# Sequence variants of a minibinder against the InsH N-terminal domain

The target was the transposase InsH N-terminal domain-containing protein from Staphylococcaceae.

Target sequence: MLNKSSNNREQLEMISISQLVPDDHLLRKVEKVLDLNFVYDLVKDKYCLDNGRPSIDPVILVKILLIQKLFGIKSMRQTIKEIHTNVAYRWYLGYGFFDKVPHFVLLAKTTPADFMIISYLKKSSNTF

Starting binder, 63 residues: EEEESEEEEFIEASKLFIEILIIILEQLKKNLSPDDIEAFRRFLRIYLRSLKEFEERRKKRRQ

Backbone model:
Amino acid sequence: MLNKSSNNREQLEMISISQLVPDDHLLRKVEKVLDLNFVYDLVKDKYCLDNGRPSIDPVILVKILLIQKLFGIKSMRQTIKEIHTNVAYRWYLGYGFFDKVPHFVLLAKTTPADFMIISYLKKSSNTF
Amino acid sequence: EEEESEEEEFIEASKLFIEILIIILEQLKKNLSPDDIEAFRRFLRIYLRSLKEFEERRKKRRQ
């Protein structure tokens, strides 16, 4: 029997983000096996020189990259767009529904391994 | 001189980042299937190759 679906876009719900992420989601598997605390130890020696700069948590930067590469998202800019509306990505990053997602420009300035930015810097350094 | 300093910072940051990525890959391999991590593994391989090529070109320019 085929039933016409209803439209519940305006229905209000009281739920947590965690309730929307299936137990078998890849990011739940990653969270269980991946301990990123070592990142703080490696970065601490490199970043203590610039104490006054606003910066994004380096573990958050790594997690955003993991989302991009695990899910095959073509660019970091697109990854930020996907995070805005993906509850599983927000859950993995520890964001609530209304927490700010880092702006792409800020990530580009602080991420040492963004291939798109690295390619542009590499080209400009060859001529100057 | 600023370009030389920026290149050195890029190389140092890239090597730190590679170290982080290798540790992550080793943890993921313990419990996740090769298919789940294939895109990540491919990225790391390409990034390593790109950094080596960048360093080789920089070394030739300095000679």

All structures and effects described here were computed from models and interface scoring; none was measured by experiment.

## 1. F43L

Predicted binding of the target by the binder after F43L deteriorated strongly relative to the reference, here the starting design, which was therefore kept. Position 43 lies in the binder's second helix. F43 had rested against target residues L65 and K69, whereas L43 kept only the K69 contact. The loss probably reflects the smaller, non-aromatic side chain, which offers less surface to the target.

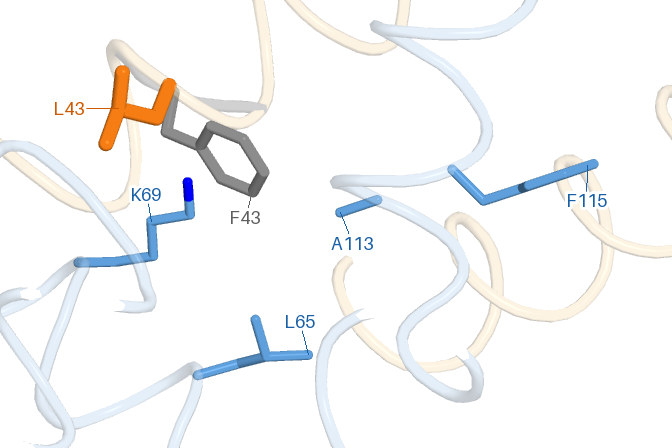
Close-up of F43L, with the old side chain in gray, the new one in orange and target residues, including L65 and K69, in blue. Only one of the repeated predictions is pictured each time, with dashes for its possible hydrogen bonds; some don't hold up in repeat predictions, and the text doesn't count them.

## 2. A13D

For A13D, predicted binding to the target was steady, and the reference was retained. A13, in the first helix of the binder, had sat against target P112; D13 made only marginal contact with it. The small alanine probably contributed little there, so that exchanging it for a charged residue cost little.

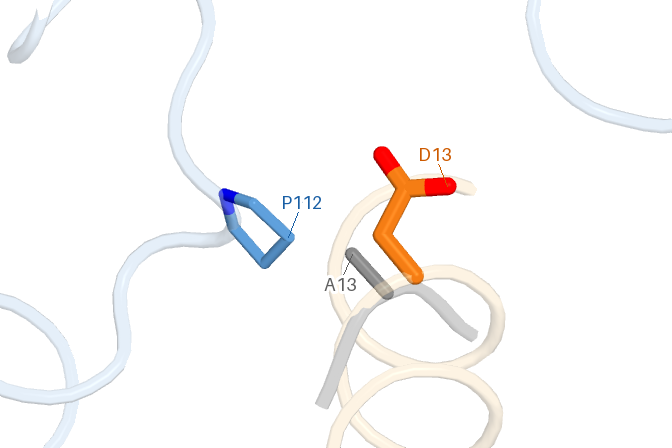
Close-up of A13D beside target P112.

## 3. F10Y/F40Q/Y47H

Checked in silico, F10Y/F40Q/Y47H looked like a severe downgrade, and the reference stayed in place. Y10 gained contacts with target S119, Y120 and K123, where F10 had only grazed P112. In the second helix, F40 had covered target L66; the Q40 side chain instead reached L70, with a hydrogen bond to its backbone. H47 lost the slight contacts of Y47 with P112 and A113. The binder also shifted, and D36 left target L26. Placing a polar glutamine where phenylalanine had covered a leucine may have contributed, but the three mutations were not separated.

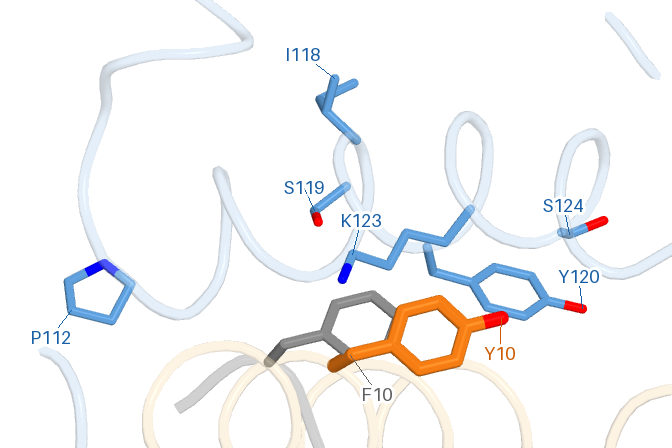
Close-up of F10Y near target residues P112, S119, Y120 and K123.

## 4. E7L/L32F/Y47F

Summed up in a word, the predicted effect of E7L/L32F/Y47F was "worse", and by a wide margin; the reference did not change. In the reference, E7 had no lasting contact with the target, L32 in the loop between the helices lay against target K29, and Y47 lightly met P112 and A113. The variant could not be placed reliably on the target, so its new contacts cannot be read and the cause remains open.

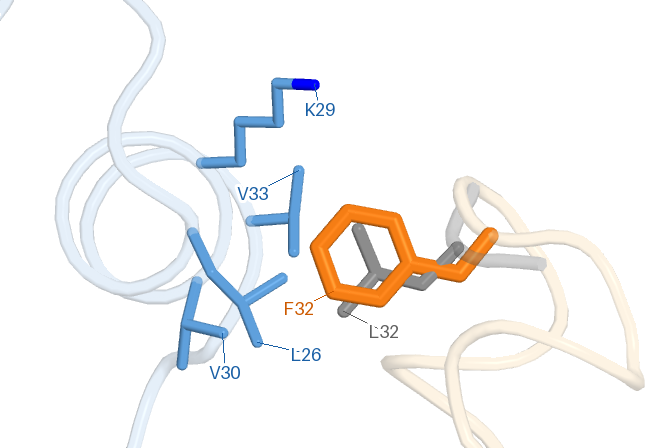
Close-up of L32F near target residues L26, K29, V30 and V33.

## 5. F43W

Predicted binding of the target by the binder after F43W improved, and this variant became the new reference. W43 remained against target K69, while the former contact with L65 was no longer seen and the binder settled in a shifted pose. The gain therefore did not come from more contacts at this position. A larger aromatic surface beside the lysine is a plausible reason, and it agrees with the loss predicted when leucine removed the ring.

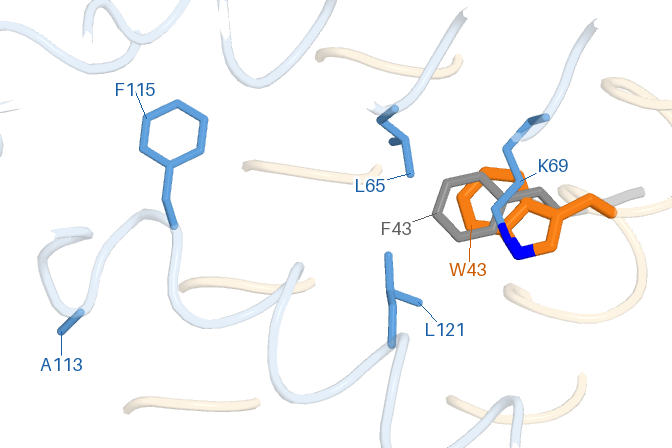
Close-up of F43W near target residues L65, K69, A113, F115 and L121.

## 6. L16F/N31Y/L32F

For L16F/N31Y/L32F, predicted binding to the target was much lower, and the F43W reference was kept. The three original side chains had touched target L42, V33 and K29, respectively. The model gave no dependable placement for the variant, so these contacts cannot be compared with new ones. All three replacements were larger than the originals, and crowding is possible, but the responsible mutation cannot be identified.

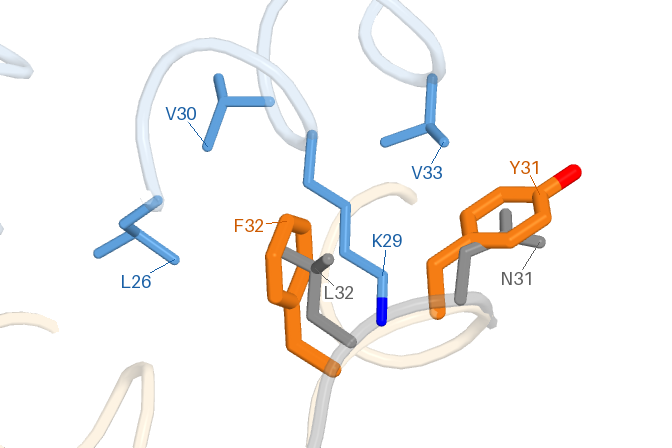
Close-up of L32F and N31Y near target residues L26, K29, V30 and V33.

## 7. Q27Y

Checked in silico, Q27Y looked like a binder downgrade, and the reference was unchanged. Q27, towards the end of the first helix, had lain against target L34 while its side chain formed a hydrogen bond to the backbone of D35. Y27 kept L34 but lost that bond. Nearby, L16 gained target V43 and F17 lost I117. The missing hydrogen bond may have contributed, although the greater bulk of tyrosine could also have mattered.

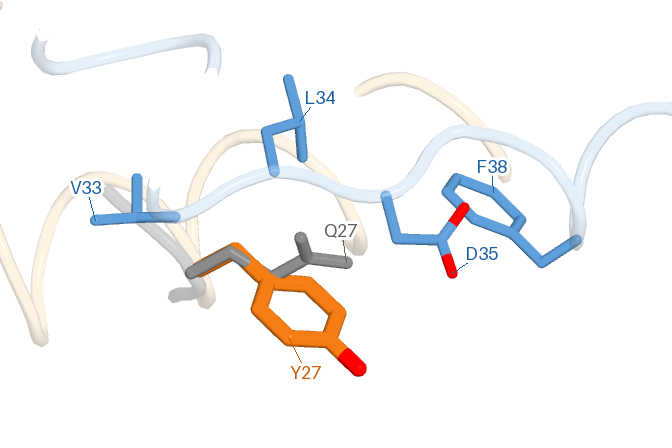
Close-up of Q27Y near target residues V33, L34, D35 and F38.

## 8. I37T

In a word, the modelled effect of I37T on binding was "worse", and the mutation was not carried forward. I37, in the second helix, had made a slight contact with target L70, and T37 made none that lasted. Threonine is smaller and more polar, which suits a leucine neighbor less well. So slight a contact, however, may not account for the whole loss.

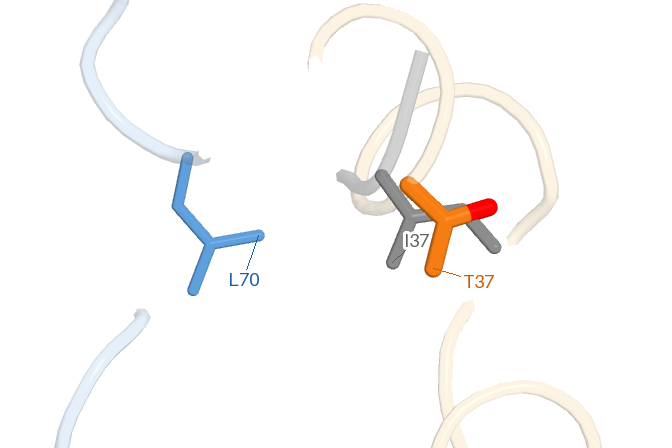
Close-up of I37T beside target L70.

## 9. L16F/L21E/I37E

Predicted binding of the target by the binder after L16F/L21E/I37E deteriorated strongly, leaving the reference as it was. The individual contacts looked richer: F16 met target L42, V43 and M116, and E21 formed a salt bridge with K69 and a hydrogen bond to Y120. L21 had only brushed L65. E37, by contrast, lost the slight L70 contact of I37. One possible reason is the cost of placing two negative charges at formerly hydrophobic positions, though the variant does not separate them from L16F.

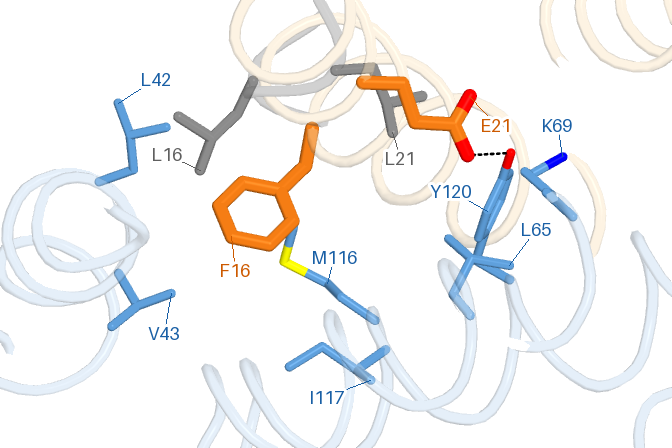
Close-up of L16F and L21E near target residues L42, V43, L65, K69, M116 and Y120.

## 10. L21M

For L21M, binding to the target was predicted to be steady, and the reference was retained. M21 contacted target L65 more firmly than L21 had. I24 gained L66, while F17 lost I117. Leucine and methionine are both nonpolar and similar in size, which probably explains the small net effect.

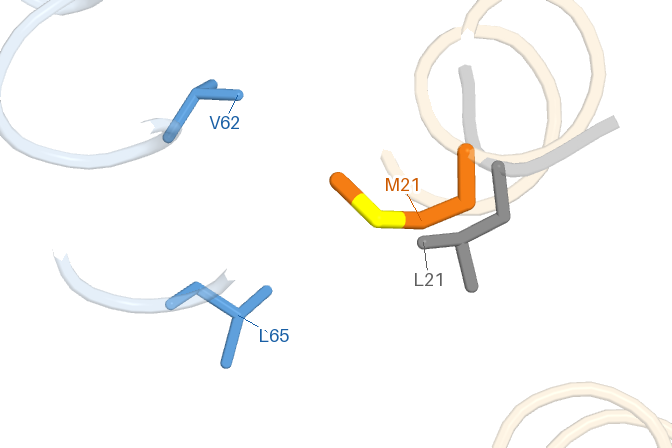
Close-up of L21M near target residues V62 and L65.

## 11. E19Q/Q27V/E53I

Checked in silico, E19Q/Q27V/E53I looked like a wash, and the reference stayed. Q19 kept the contact of E19 with target L42. V27 touched V33 and L34 but gave up the hydrogen bond of Q27 to the D35 backbone. Residue 53 had no lasting contact before or after. Elsewhere, I24 exchanged F38 for L66, and F54 gained Y120. The added nonpolar contact of V27 may have offset the lost bond, unless one of the other mutations compensated for it.

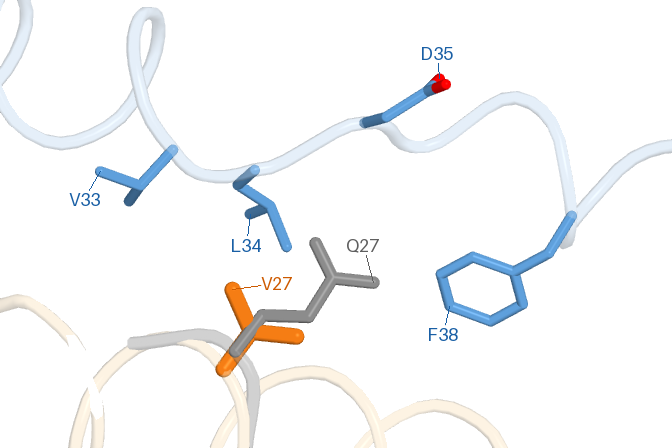
Close-up of Q27V near target residues V33, L34, D35 and F38.

## 12. Q27L/L32Q/D36Y

The word for the predicted effect of Q27L/L32Q/D36Y was again "worse", by a large margin, and the reference was kept. In it, Q27 touched target L34 and bonded to the D35 backbone, L32 lay against K29, and D36 contacted L26 and formed a salt bridge with K29. The variant had no trustworthy pose. Tyrosine cannot replace the negative charge of D36, which may be part of the cause, but the three mutations were tested only together.

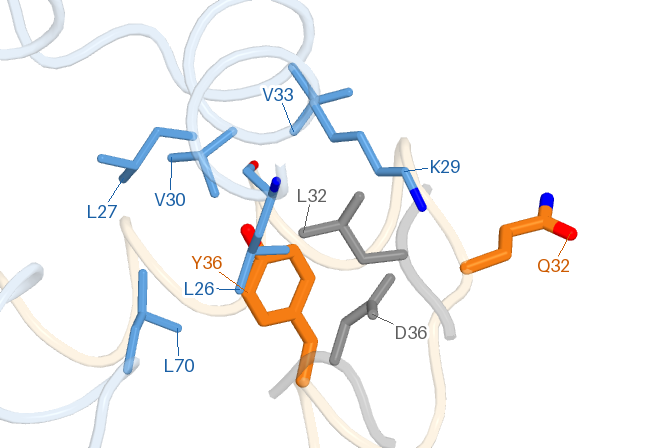
Close-up of D36Y and L32Q, with the variant laid onto the earlier design's pose, near target residues L26, K29, V30, V33 and L70.

## 13. A13M/F17M/L28T

Predicted binding of the target by the binder after A13M/F17M/L28T deteriorated strongly, and the reference did not change. All three positions lie in the first helix. A13 had made slight contact with target A113 and I117, F17 had covered L65 and I117, and L28 had covered V30 and L34. With no reliable placement of the variant, its contacts cannot explain the result. Threonine is more polar than leucine and suits V30 and L34 less well, but its share of the loss is unknown.

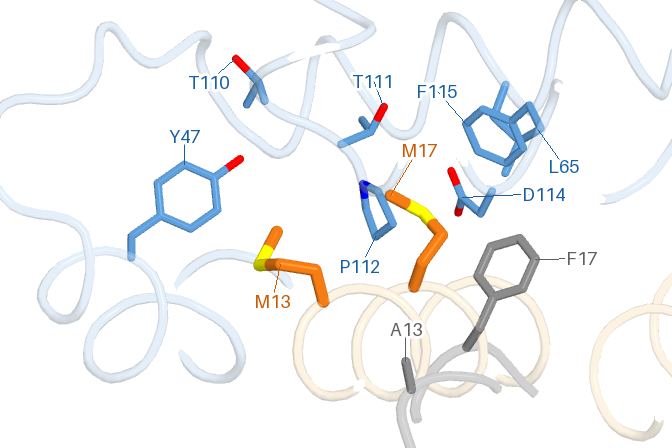
Close-up of F17M and A13M near target residues L65, P112, D114 and F115.

## 14. I23H

For I23H, predicted binding to the target was steady, and the reference was kept. H23 remained against target F38, as I23 had been, and the neighboring I24 gained L66. The aromatic ring of histidine can still cover a phenylalanine, which may be why the more polar side chain was tolerated.

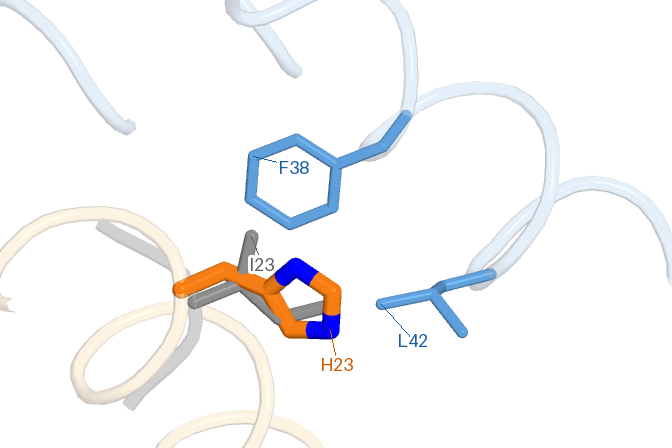
Close-up of I23H near target residues F38 and L42.

## 15. F17L/I23K/A39H

Checked in silico, F17L/I23K/A39H looked like a binder upgrade, and all three mutations were carried into the new reference. L17 kept target L65 but lost I117, and K23 stayed against F38. In the second helix, H39 settled against G72, where A39 had only skimmed K69 and L70. I20 gained V62, and I24 exchanged F38 for L66. The larger histidine may have helped by reaching the target more firmly, but the gain belongs to the combination.

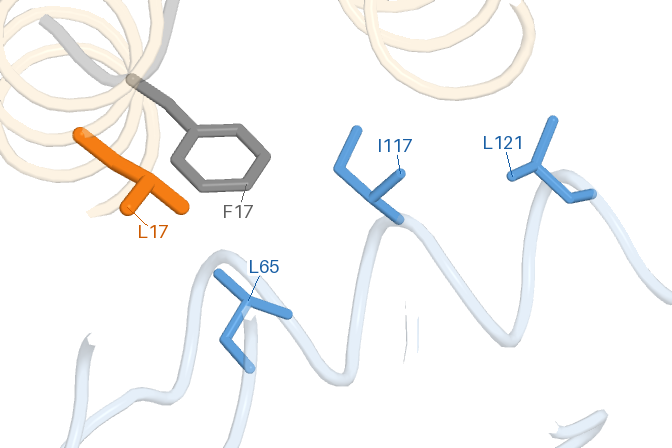
Close-up of F17L near target residues L65, I117 and L121.

## 16. I20N/K23P/E53T

"Worse" also summed up the predicted effect of I20N/K23P/E53T, with a large loss, and the reference was unchanged. I20 had covered target F38, V39 and V62, K23 had lain against F38, and E53 had no lasting contact. The variant could not be placed with confidence. Proline disfavors the interior of a helix, so K23P may have disturbed the first helix, although I20N also removed a hydrophobic side chain.

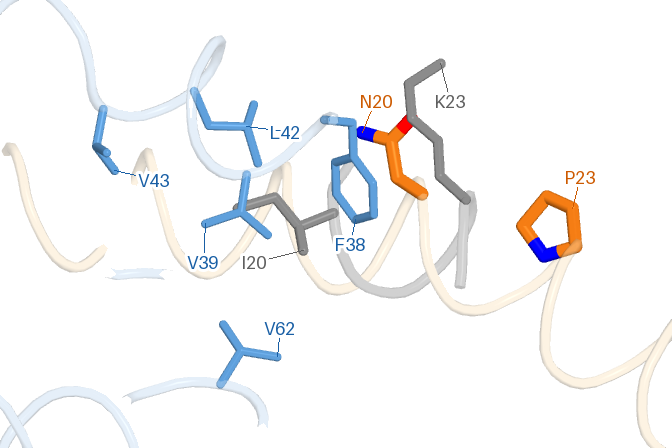
Close-up of I20N and K23P near target residues F38, V39, L42, V43 and V62.

## 17. N31V/D36Y/E53S

Predicted binding of the target by the binder after N31V/D36Y/E53S deteriorated strongly, and the reference was retained. V31 kept target V33 and added K29. Y36 lost L26 and the salt bridge with K29, turning instead to L70 and to hydrogen bonds with the backbone of K69 and L70. Residue 53 remained without lasting contact. The binder shifted, and L32, H39 and F40 lost K29, G72 and L66, respectively. Loss of the charge pairing at position 36 is a likely contributor, though not an isolated one.

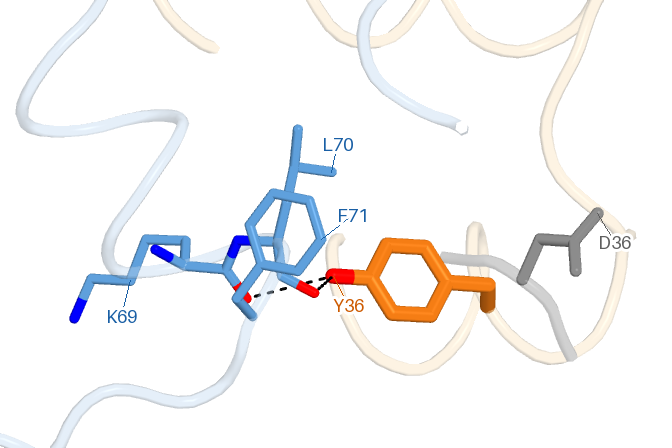
Close-up of D36Y, with the old binder laid onto the new pose, near target residues K69, L70 and F71.

## 18. N31Y

For N31Y, predicted binding to the target was much lower, and the reference stayed in place. Y31 still touched target V33, but the binder moved. D36 lost L26, H39 lost G72, and the backbone hydrogen bond between F40 and K69 disappeared; the new contacts of F10 with Y120 and L28 with L34 did not compensate. The bulk of tyrosine probably fits poorly here.

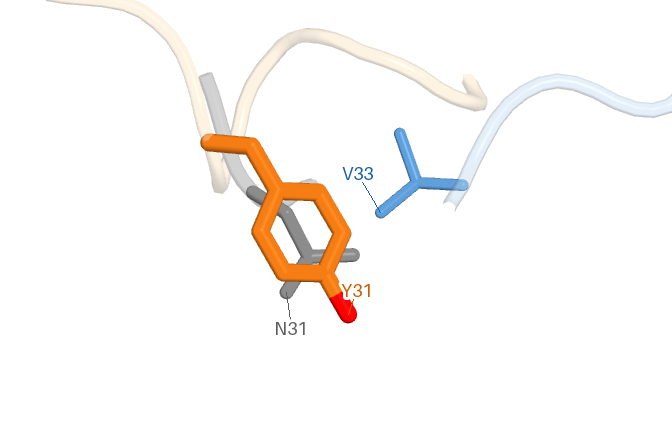
Close-up of N31Y beside target V33.

## 19. L16A/I20L/I24R

Checked in silico, L16A/I20L/I24R looked like a severe downgrade, and the reference was kept. L16 had covered target L42 and K46, I20 had covered F38, V39 and V62, and I24 had covered L34, L36 and L66. The variant yielded no reliable pose. Placing a charged arginine among three leucines is a plausible cause, but the effects of the three mutations cannot be separated.

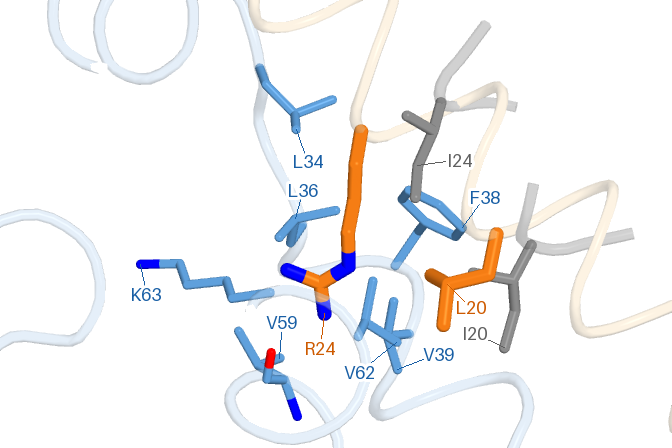
Close-up of I24R and I20L, with the variant laid onto the earlier design's pose, near target residues L34, L36, F38, V39 and V62.

## Final design

The best design overall was the reference reached with F17L/I23K/A39H on top of F43W. It was predicted to bind far better than the starting design, with a confidently modelled interface.

Final binder: EEEESEEEEFIEASKLLIEILIKILEQLKKNLSPDDIEHFRRWLRIYLRSLKEFEERRKKRRQ

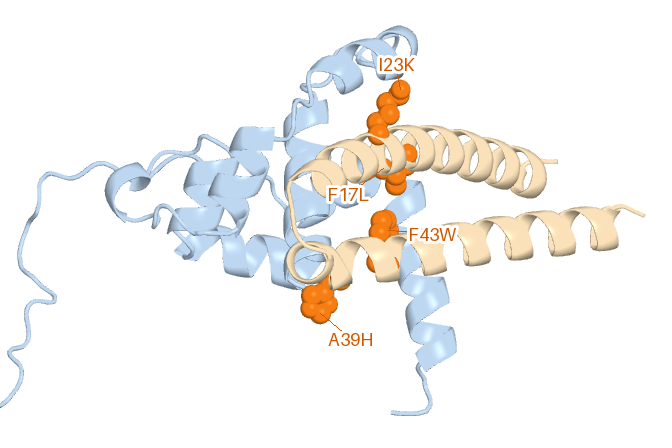
The whole final complex, with the target in pale blue, the binder in pale orange and the side chains that differ from the start as orange spheres.

## What this target wants from a binder

The predictions favor a nonpolar face on the binder's first helix. L16, L17, I20, I24 and L28 cover target residues L42, L65, F38, V39, V62, L34, L36, L66 and V30. Variants that put polar or charged residues at 20, 21, 24 or 28 lost heavily, but always in combinations, so the cost of each change is uncertain. Methionine at 21 was neutral. Position 23 appears more permissive: histidine was neutral, and lysine was part of an improved combination.

On the second helix, a large aromatic residue at 43 beside target K69 has the clearest support, with tryptophan favored over phenylalanine and phenylalanine over leucine. F40 covers L66 and K69, and its replacement by glutamine appeared only in a losing combination. H39 reaches G72 in the best design, although its own contribution was not isolated. Isoleucine is preferred to threonine at 37.

At the helix ends, the predictions favor keeping N31 rather than tyrosine, a change that lost heavily on its own. D36 pairs with the positive charge of target K29, and both variants with tyrosine there lost, though never alone. Q27 is preferred to tyrosine, yet its hydrogen bond to D35 may be dispensable, since a combination containing valine held steady.

The changes to avoid are therefore bulk at 31, loss of the aromatic ring at 43 and, more tentatively, charge within the nonpolar face or proline inside the first helix. Extra contacts alone are a poor guide: several variants gained them and were still predicted to bind less well.